Engineer: Our target is the protein with UniProt accession Q58766, and the site is a patch of loops bordered by helix and strand. The binder is an antibody Fv.

Target: MIIMYAIGIGDNKEEVLKAYEKLKEEGIEVELIDNPKLLVDKLLDGEIDGAVRGSLSSSKVILYLRERIGKFYRASILKNPFTNGIFLLSPVGIDDISEDKNERIKDKIRIIEFASNFLKNYNIKAKVAVLSGGRLGDLGRNKVVDETIYEAEEIVEHFKGNVDIIHNGILIEEYLKDGYNIIIAVDGITGNLIFRCLGLICKIPGYGAVILSDKNVNFIDTSRNANWERYYNAIKFLIGGDFG

Starting binder: VH: QVQLVQSGSELKKPGASVKVSCKASGYTFTSYGMNWVRQAPGQGLEWMGWINTKTGNPTYAQGFTGRFVFSLDTSVSTAYLQISSLKAEDTAVYYCARHYDWGYFDYWGQGTLVTVSS VL: DIQLTQSPSFLSASVGDRVTITCRASQGISRYLAWYQQKPGKAPKLLIYAASTLQSGVPSRFSGSGSGTEFTLTISSLQPEDFATYYCQQLYDYPTFGGGTKVEIK

Modelled complex:
Amino acid sequence: MIIMYAIGIGDNKEEVLKAYEKLKEEGIEVELIDNPKLLVDKLLDGEIDGAVRGSLSSSKVILYLRERIGKFYRASILKNPFTNGIFLLSPVGIDDISEDKNERIKDKIRIIEFASNFLKNYNIKAKVAVLSGGRLGDLGRNKVVDETIYEAEEIVEHFKGNVDIIHNGILIEEYLKDGYNIIIAVDGITGNLIFRCLGLICKIPGYGAVILSDKNVNFIDTSRNANWERYYNAIKFLIGGDFG
Amino acid sequence: QVQLVQSGSELKKPGASVKVSCKASGYTFTSYGMNWVRQAPGQGLEWMGWINTKTGNPTYAQGFTGRFVFSLDTSVSTAYLQISSLKAEDTAVYYCARHYDWGYFDYWGQGTLVTVSS
Amino acid sequence: DIQLTQSPSFLSASVGDRVTITCRASQGISRYLAWYQQKPGKAPKLLIYAASTLQSGVPSRFSGSGSGTEFTLTISSLQPEDFATYYCQQLYDYPTFGGGTKVEIK
């Protein structure tokens, strides 16, 4: 059975084709698929081993993926600026987790479980850090900040003894220095803002957004308007976790 | 290496004022907050509040919002506790303690005994 | 304010004894609890933070456990230098201290 990957091709054809040609030069077989449903069906039915959305419509691909596998979360894959590894940042969709307190905690627990399983497929041991809105010494200063701290501590307690997991407040830079590779943002807004700062402004290398689900979907979401390097790097990541 | 050195003991009469100093060394003074803790003779520890050494903004525990003032001189890495209108019940040892990022008090000054007696 | 109740308030023990001190919080405080040792005439010294993490330079005979509302400090084999007063402190909200536990010889 031949290992096969696919890139979605819609708008932005020139950049997708440039990535395809570079992969071909390296001896990597990739199918270009211009149909959103076909891309998803081939992946979920096992006809291809991994898929990148490429320049296909996000709404069409993501909607159909949700129809096939149900609720899922998204995590950005970023290079750790202090180590030679990567980290997953989640949630990164502004609407990925519930506004309701109890459901929000359940969402974050699911993200941790799915992200840990995702890393396991690349032989990467999960080290989880849960962010909150403040330092532990900030308790009592702001009700919203206090709530984020309490929620982070509840999540850590849920995993006690079963996952390498910590909460030490808002200090993402310390977590990254210590090699934590699953970073749980306070909510989708904070995760998205962190991604935009690190990936888009500071230009930390990124490999797209993975789908976190109980189905173990080998799929990377990329911007419709990405440069060819983003599509190329997404495929390289799917093949063997090549982080550059 | 981290060291907090407080000013010497004070003997005061009721109604006077006192200013206790706490000089820090061995670390970047403005990177850690400074707590003040009171211990009356034979009693336990009582948190009085803390001061943000970067902004100078104090926070006072309930019961310490009147006669007690925290201040800083960052040019000499020193925190101050001033107590005005001293009362006999202010007789205590006063400690400064460094505020580690997670709120634990990792280093303490040696304490300053303030005795208020007529 | 979160109240911390230590027990016992006073304890008489011999060198070599296993000593256990408890601290109970008036509400859940997760793992945000520290233990301090204070000898007469001296400043308190941090022993344990985050309920169970030993501060650097503290002998391994000291250990801490608990979360939520119930916490313990254990000295596995009491040494002469361990006769002191021990305080718990919560850091979940504005800091408060327990009333202390004085450990004395016999």
């Amino acid at each position: 059975m031949i290992i096969m990957y696919a890139i979605g091709i819609g708008d932005n054809k020139e950049e997708v084709l440039k990535a395809y040609e570079k992969l071909k030069e390296e001896g990597i077989e990739v199918e270009l698929i211009d149909n959103p449903k076909l891309l998803v069906d081939k992946l979920l039915d096992g006809e291809i081993d991994g898929a990148v959305r490429g320049s296909l419509s996000s709404s069409k691909v993501i909607l159909y993926l949700r129809e096939r596998i149900g609720k899922f979360y998204r995590a950005s894959i970023l290079k750790n600026p202090f180590t030679n590894g990567i980290f997953l940042l989640s949630p990164v969709g502004i609407d990925d987790i519930s506004e309701d307190k109890n459901e929000r905690i359940k969402d974050k627990i699911r993200i941790i479980e799915f992200a840990s399983n995702f890393l396991k497929n690349y032989n990467i041991k999960a080290k989880v850090a849960v962010l909150s809105g403040g330092r532990l010494g900030d308790l009592g200063r702001n009700k919203v900040v206090d709530e984020t701290i309490y929620e982070a501590e509840e999540i850590v307690e849920h995993f006690k003894g079963n996952v390498d997991i910590i909460h030490n407040g808002i200090l993402i830079e310390e977590y990254l220095k210590d090699g934590y590779n699953i970073i749980i943002a306070v909510d989708g807004i904070t995760g998205n803002l962190i991604f935009r700062c690190l990936g888009l402004i500071c230009k930390i290398p990124g490999y797209g957004a993975v789908i976190l689900s109980d189905k173990n979907v080998n799929f990377i979401d990329t911007s419709r308007n990405a440069n060819w390097e983003r599509y190329y790097n997404a495929i390289k990541f799917l093949i063997g976790g090549d982080f550059g | 290496q981290v060291q907090l050195v407080q000013s010497g003991s004070e003997l005061k009469k009721p109604g006077a004022s006192v200013k206790v100093s706490c000089k820090a060394s061995g670390y970047t003074f403005t990177s850690y907050g400074m707590n003040w803790v009171r211990q009356a003779p034979g009693q336990g520890l009582e948190w009085m509040g803390w001061i943000n050494t970067k902004t100078g903004n104090p926070t006072y525990a309930q019961g310490f919002t009147g006669r007690f003032v925290f201040s800083l001189d960052t040019s000499v890495s020193t925190a101050y506790l001033q107590i005005s209108s001293l009362k006999a019940e202010d007789t205590a040892v006063y400690y400064c303690a460094r505020h580690y990022d997670w709120g634990y008090f990792d280093y303490w000054g040696q304490g300053t005994l303030v005795t208020v007696s007529s | 304010d979160i109240q911390l109740t230590q027990s016992p308030s006073f304890l008489s023990a011999s060198v070599g004894d296993r000593v256990t001190i408890t601290c109970r919080a008036s509400q859940g405080i997760s793992r945000y609890l520290a233990w301090y040792q204070q000898k007469p005439g001296k400043a308190p010294k941090l022993l344990i933070y985050a309920a169970s993490t030993l501060q650097s330079g503290v002998p391994s005979r000291f250990s801490g456990s608990g979360s939520g509302t119930e916490f313990t400090l254990t000295i596995s084999s009491l040494q002469p230098e361990d006769f002191a007063t021990y305080y718990c402190q919560q850091l979940y909200d504005y800091p408060t201290f327990g009333g202390g536990t004085k450990v004395e010889i016999k």

Analyst: All structures and outcomes here are computed predictions, not measurements. Numbering is sequential along each chain. Binder residues carry VH or VL, and unprefixed residues are the target's. The baseline is the best design so far.

Engineer: The starting binder has no reliable pose, so its contacts are unknown. Could VL D93->S/Y94->W, in CDR-L3, give it a tighter hold?

Analyst: No, the predicted hold stays similarly poor. Trading an acid for serine and enlarging the aromatic ring leaves the pose unsettled.

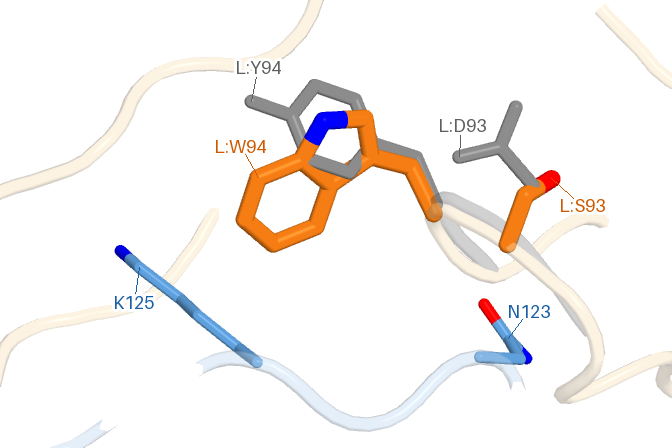
VL D93->S/Y94->W near target N123 and K125, with the old binder laid onto the new pose, old side chains gray, new ones orange and target residues blue. Each close-up shows one of several predicted models, with close polar atoms joined by dashes; the text goes by what most predictions agree on, which may be fewer bonds.

Engineer: How does VH K54->R, in CDR-H2, with VL Y94->W affect recognition?

Analyst: Predicted recognition looks essentially the same. There is still no trustworthy placement to interpret.

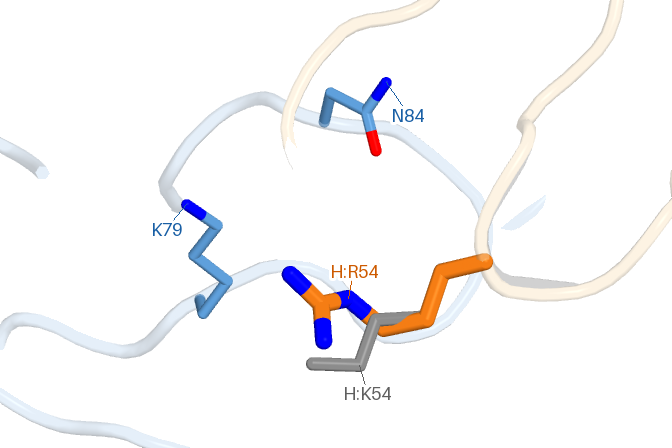
VH K54->R near target K79 and N84, with the old binder overlaid on the new pose.

Engineer: Evaluate VH K54->R/N57->D with VL P95->W against the baseline.

Analyst: It probably matches the baseline, with an equally uncertain pose. We keep the starting sequence.

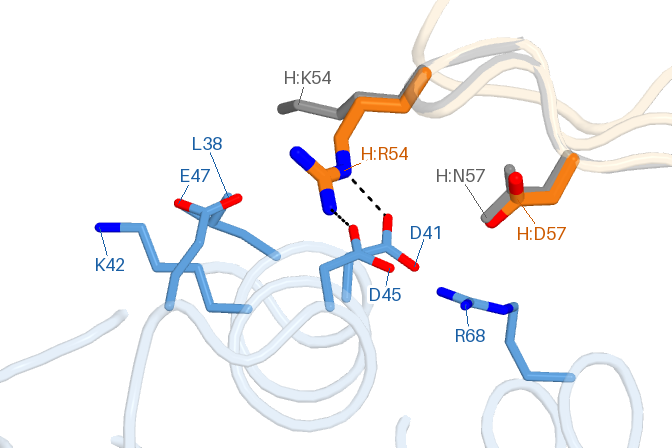
VH K54->R/N57->D, overlaid in the new pose near target D41, K42, D45 and R68.

Engineer: Could VH K54->R/N57->D/D101->N with VL Y94->W tighten the hold?

Analyst: Yes, the predicted hold is far tighter, and this becomes the baseline. A pose emerges in which VH R54 forms a salt bridge with E113, and VH D57 forms one with K120. VH N101, in CDR-H3, rests against K160 and I165 and hydrogen-bonds to the I165 backbone, while VL W94 lies against K125.

Unlike aspartate, asparagine can donate a side-chain hydrogen bond, and tryptophan offers a broad face to lysine's hydrocarbon stem. Both plausibly help, but no mutation is isolated.

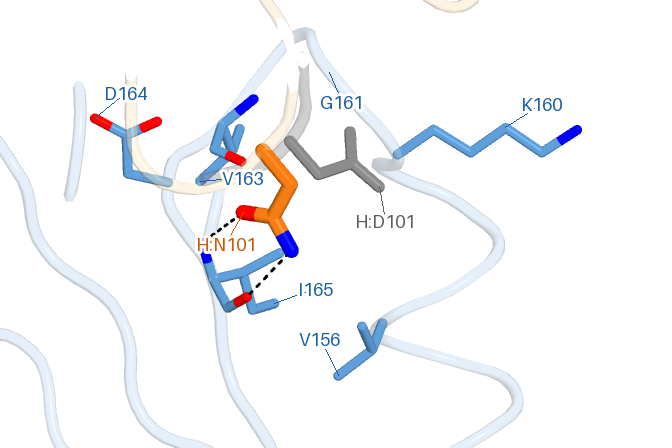
VH D101->N, overlaid in the new pose near target K160, G161, D164 and I165.

Engineer: The VH G33 backbone hydrogen-bonds to G161 and N162, and VH W102 touches I166. What does VH G33->Q/W102->Y do to recognition?

Analyst: Predicted recognition suffers badly, and the pose becomes unreliable. Glutamine may crowd a close backbone approach, or tyrosine may fail to fill tryptophan's space. Neither is kept.

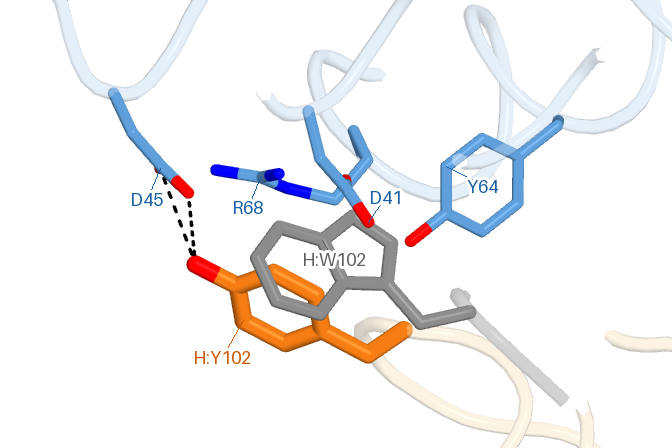
VH W102->Y, overlaid in the new pose near target D41, D45, Y64 and R68.

Engineer: Evaluate the reversions VH N101->D and VL W94->Y. The asparagine contacts K160 and I165, and the tryptophan K125.

Analyst: This probably underperforms the baseline by a wide margin, and no dependable pose remains. The two CDR-H2 mutations are apparently insufficient alone, so at least one reverted position matters.

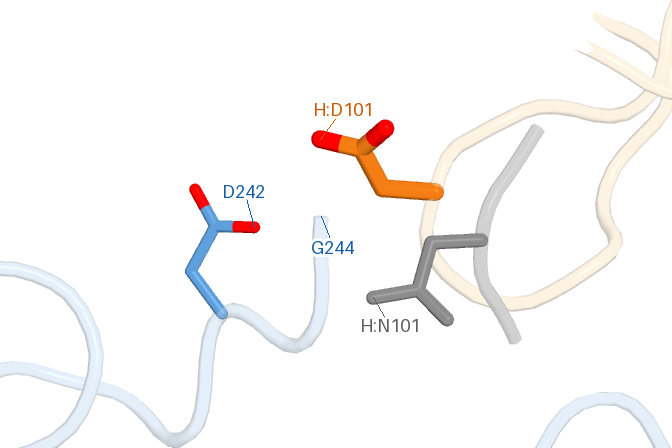
VH N101->D, overlaid in the new pose near target D242 and G244.

Engineer: VL L91 and VL D93 both hydrogen-bond to K125 through their backbones. Could VL L91->F/D93->S tighten the hold?

Analyst: Yes, the modelled hold is slightly tighter, and both carry forward. VL F91 keeps its bond, while VL S93 only grazes K125. VL Y32 gains a hydrogen bond to D178, VL W94 gains one to N123, and VH T59 meets K120, though VH Y32 leaves K160 and VL Y92 leaves D178. The benefit may come from this resettling.

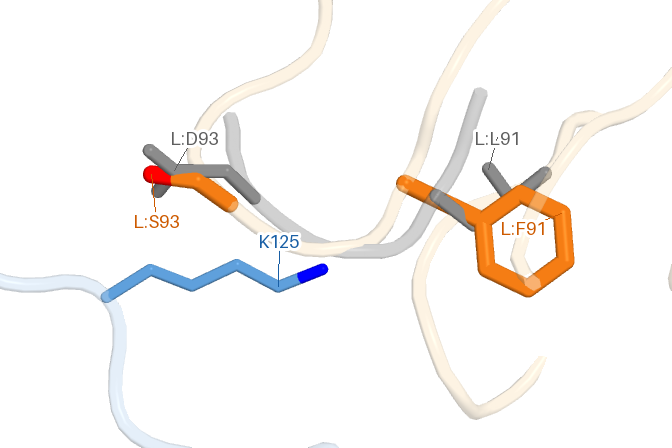
VL L91->F/D93->S beside target K125.

Engineer: Help me understand recognition with VH N101->T/G103->S and VL F91->L. Currently VH N101 bonds to I165, the VH G103 backbone to D164, and the VL F91 backbone to K125.

Analyst: Predicted recognition suffers greatly, so the baseline stays. VL L91 keeps its bond, but neither new VH residue holds a contact. Hydrogen bonds from VH H99 to D164, VL Y32 to D178 and VL W94 to N123 also vanish. Threonine may lack the amide's reach, although its effect isn't separated.

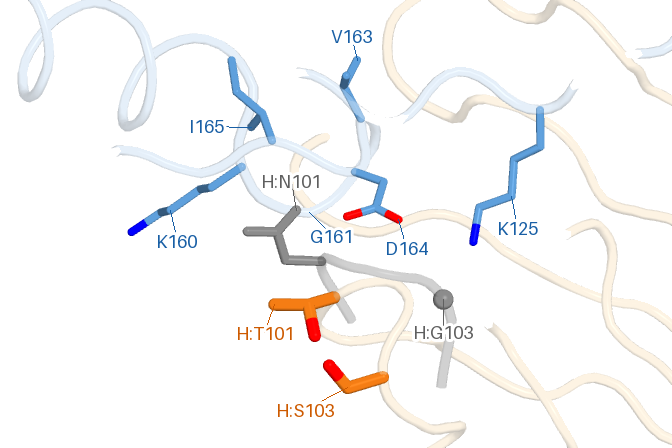
VH N101->T/G103->S near target K125, K160, D164 and I165.

Engineer: Evaluate VH G103->A with VL F91->L, where the old backbones bond to D164 and K125 respectively.

Analyst: It probably outperforms the baseline, and replaces it. VH A103 has no lasting contact, and VL L91 still bonds to K125. Contacts with G161 shift from VH S31, VH Y32 and VH G33 to VH Y100 and VH N101, while VH H99 bonds to the N162 backbone. Gripping this target loop through CDR-H3 may suit it better.

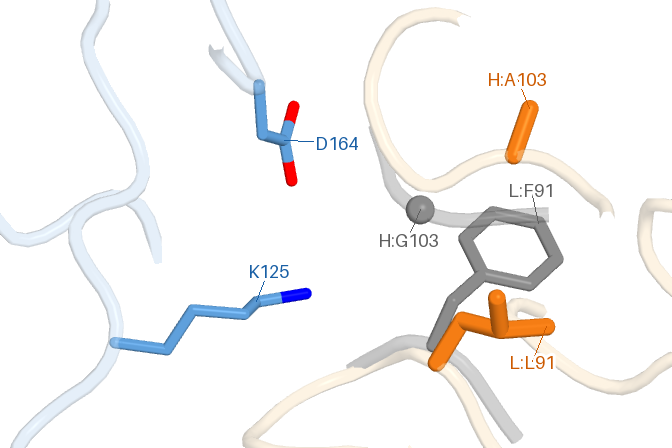
VL F91->L and VH G103->A near target K125 and D164.

Engineer: Could VH S31->D/A103->D with VL L91->Y tighten the hold? VH S31 brushes K160, G161 and N162, VH A103 has no regular partner, and VL L91 bonds to K125.

Analyst: No, a looser hold is predicted, so none is adopted. VH D31 and VL Y91 keep the old contacts, and VH D103 forms a salt bridge with K125. However, VH W102 loses its packing against K125 and its bond to the N162 backbone, and VL S30 loses D178. Those losses may outweigh the new ion pair.

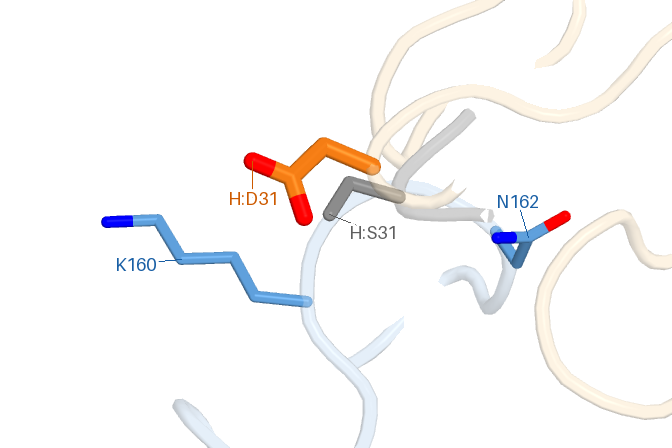
VH S31->D near target K160 and N162.

Engineer: VH N52 sits against N162, and VH Y100 against K160 and G161. How does VH N52->D/Y100->Q affect recognition?

Analyst: Computed recognition looks essentially the same, and the baseline stands. VH D52 still meets N162, but VH Q100 only skims G161, and VH N101 loses a bond there. New contacts from VH S31 and VH R54 to the same loop may compensate.

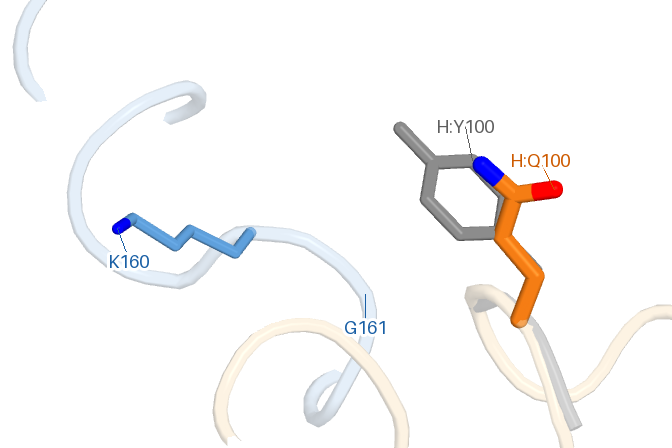
VH Y100->Q beside target K160 and G161.

Engineer: Evaluate VH N101->D/A103->S. The asparagine bonds to G161 through both backbone and side chain, while the alanine has no stable contact.

Analyst: It probably underperforms the baseline and is dropped. VH D101 merely brushes D164, VH S103 finds no partner, and VH Y100 leaves G161. Aspartate cannot donate the amide's hydrogen bond and may be repelled by D164, though serine could contribute too.

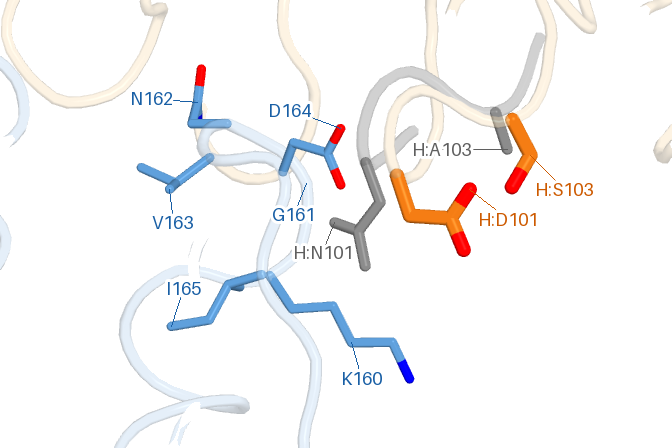
VH N101->D/A103->S near target G161, N162, D164 and I165.

Engineer: Could VH S31->D/A103->D alone tighten the hold? Again, the serine grazes K160 through N162, and the alanine lacks a partner.

Analyst: Yes, a tighter hold is predicted, making this the baseline. VH D31 still only grazes the loop and VH D103 has no persistent contact, but VH N101 regains the I165 backbone and VL Y32 meets K127. Extra negative charge may complement this lysine-rich site from a distance.

The earlier design with these aspartates differs only by VL L91->Y, which marks that tyrosine as harmful here. Phenylalanine is tolerated in another background, so the hydroxyl, or a ring combined with VH D103, may be the problem.

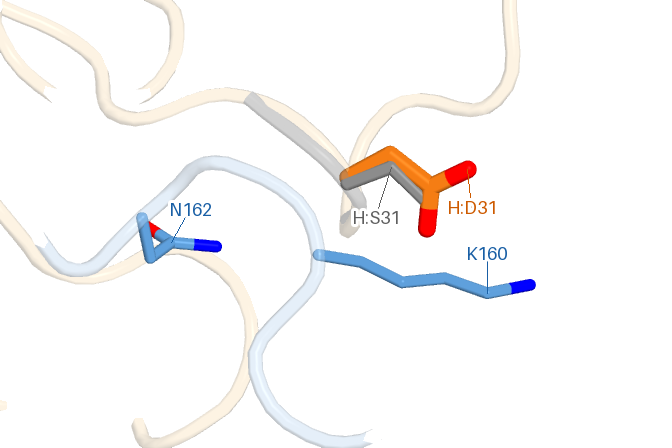
VH S31->D beside target K160 and N162.

Engineer: What happens to recognition with VH D31->S/D103->N? Only the first aspartate touches the target, lightly, at K160 through N162.

Analyst: Predicted recognition suffers, so both aspartates stay. The replacements make the same sparse contacts, while VH W102 gains V163 and VL Y32 bonds to Y180. Contacts don't explain the decline, but losing attraction to the lysines could.

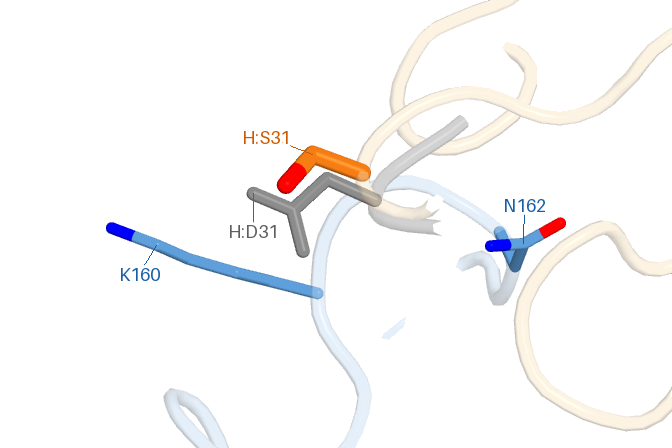
VH D31->S near target K160 and N162.

Engineer: Evaluate VH Q62->E/D103->E with VL A50->K. These sit in the framework, CDR-H3 and CDR-L2 respectively, all without sustained target contact.

Analyst: It probably matches the baseline, which we retain. None of the replacements engages the target either. Glutamate preserves the charge at VH 103, which fits the electrostatic reading.

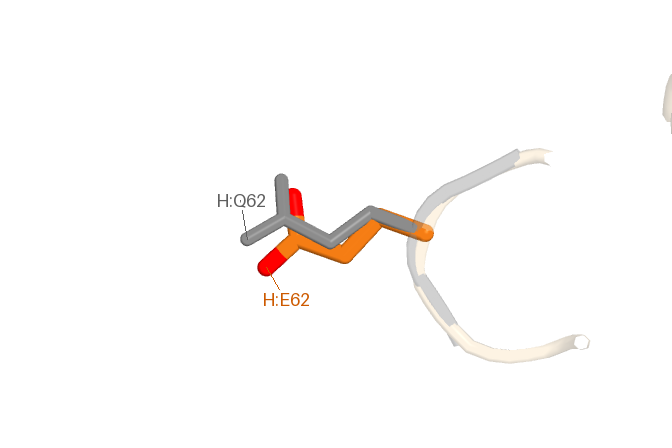
VH Q62->E, with no target residue close enough to draw.

Engineer: VL Y32, in CDR-L1, leans on K127. Could VL Y32->Q tighten the hold?

Analyst: No, the expected hold stays similar, and tyrosine remains. Glutamine hydrogen-bonds to K127 and VH W102 gains V163, but VH N101 loses its bond to I165 and VL R31 its salt bridge with D178. The exchange seems roughly even.

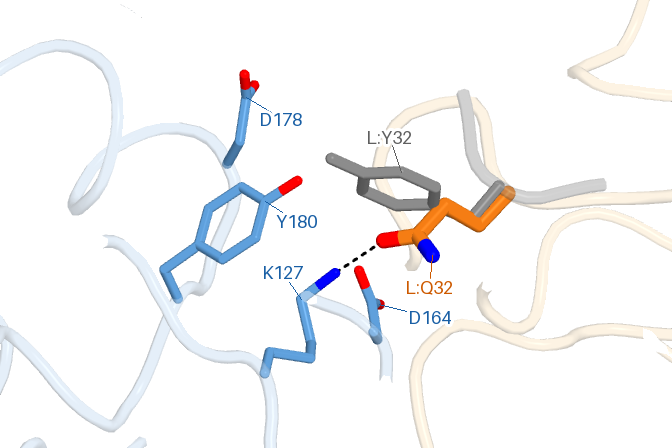
VL Y32->Q among target K127, D164, D178 and Y180.

Engineer: How does VH Y104->A/Y107->I affect recognition? Neither CDR-H3 tyrosine steadily contacts the target.

Analyst: Predicted recognition suffers, and the baseline stays. Neither replacement makes a lasting contact. CDR-H1 gains backbone bonds to G161 and N162, but the VH N101 side chain loses G161 and I165, and VL Y32 leaves K127. One or both tyrosines may support the shape of CDR-H3.

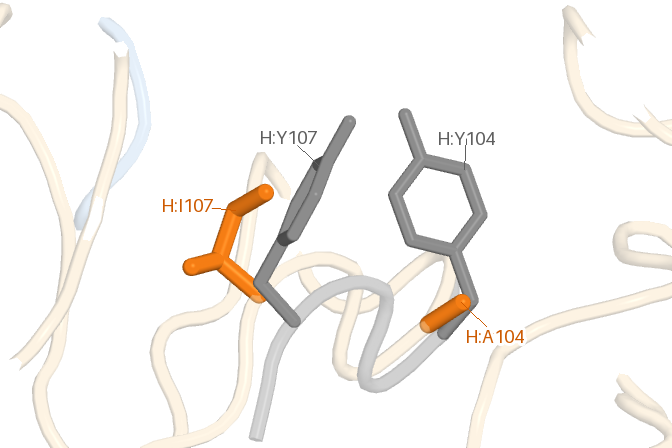
VH Y104->A/Y107->I, with no target residue near enough to show.

Engineer: Which design is best overall?

Analyst: The one carrying VH S31->D/K54->R/N57->D/D101->N/G103->D and VL D93->S/Y94->W. It is predicted to be far better than the start, with a confidently modelled interface.

Its sequence: VH: QVQLVQSGSELKKPGASVKVSCKASGYTFTDYGMNWVRQAPGQGLEWMGWINTRTGDPTYAQGFTGRFVFSLDTSVSTAYLQISSLKAEDTAVYYCARHYNWDYFDYWGQGTLVTVSS VL: DIQLTQSPSFLSASVGDRVTITCRASQGISRYLAWYQQKPGKAPKLLIYAASTLQSGVPSRFSGSGSGTEFTLTISSLQPEDFATYYCQQLYSWPTFGGGTKVEIK

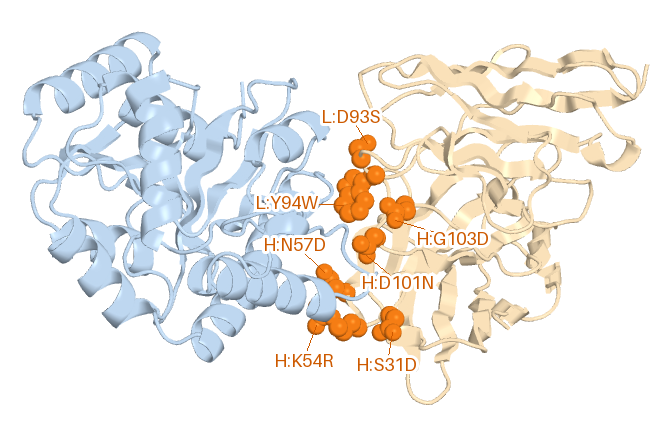
The whole final complex, with the target pale blue, the binder pale orange and side chains that differ from the start as orange spheres.

Engineer: What does this target want from a binder?

Analyst: The predictions favor hydrogen bonds to the target backbone from G161 to I165. That suggests a neutral amide at VH 101, supported by VH H99 and by VH W102, whose ring also lies against K125 and D164. VH T30, VH W50, VH N52 and VH T53 surround N162.

Nearby, they favor an acid at VH 57 for K120, a basic VL R31 for D178, and a broad aromatic at VL 94 across N123 through K125. Leucine suits VL 91, whose backbone bonds to K125. Acids at VH 31 and VH 103 help as a pair despite little direct contact, while VL 32 accepts tyrosine or glutamine.

They argue against tyrosine at VL 91 alongside those acids. From combined mutations, they also caution against aspartate or threonine at VH 101, enlarging VH G33 while shrinking VH W102, and stripping the rings from VH Y104 and VH Y107, even though neither steadily touches the target.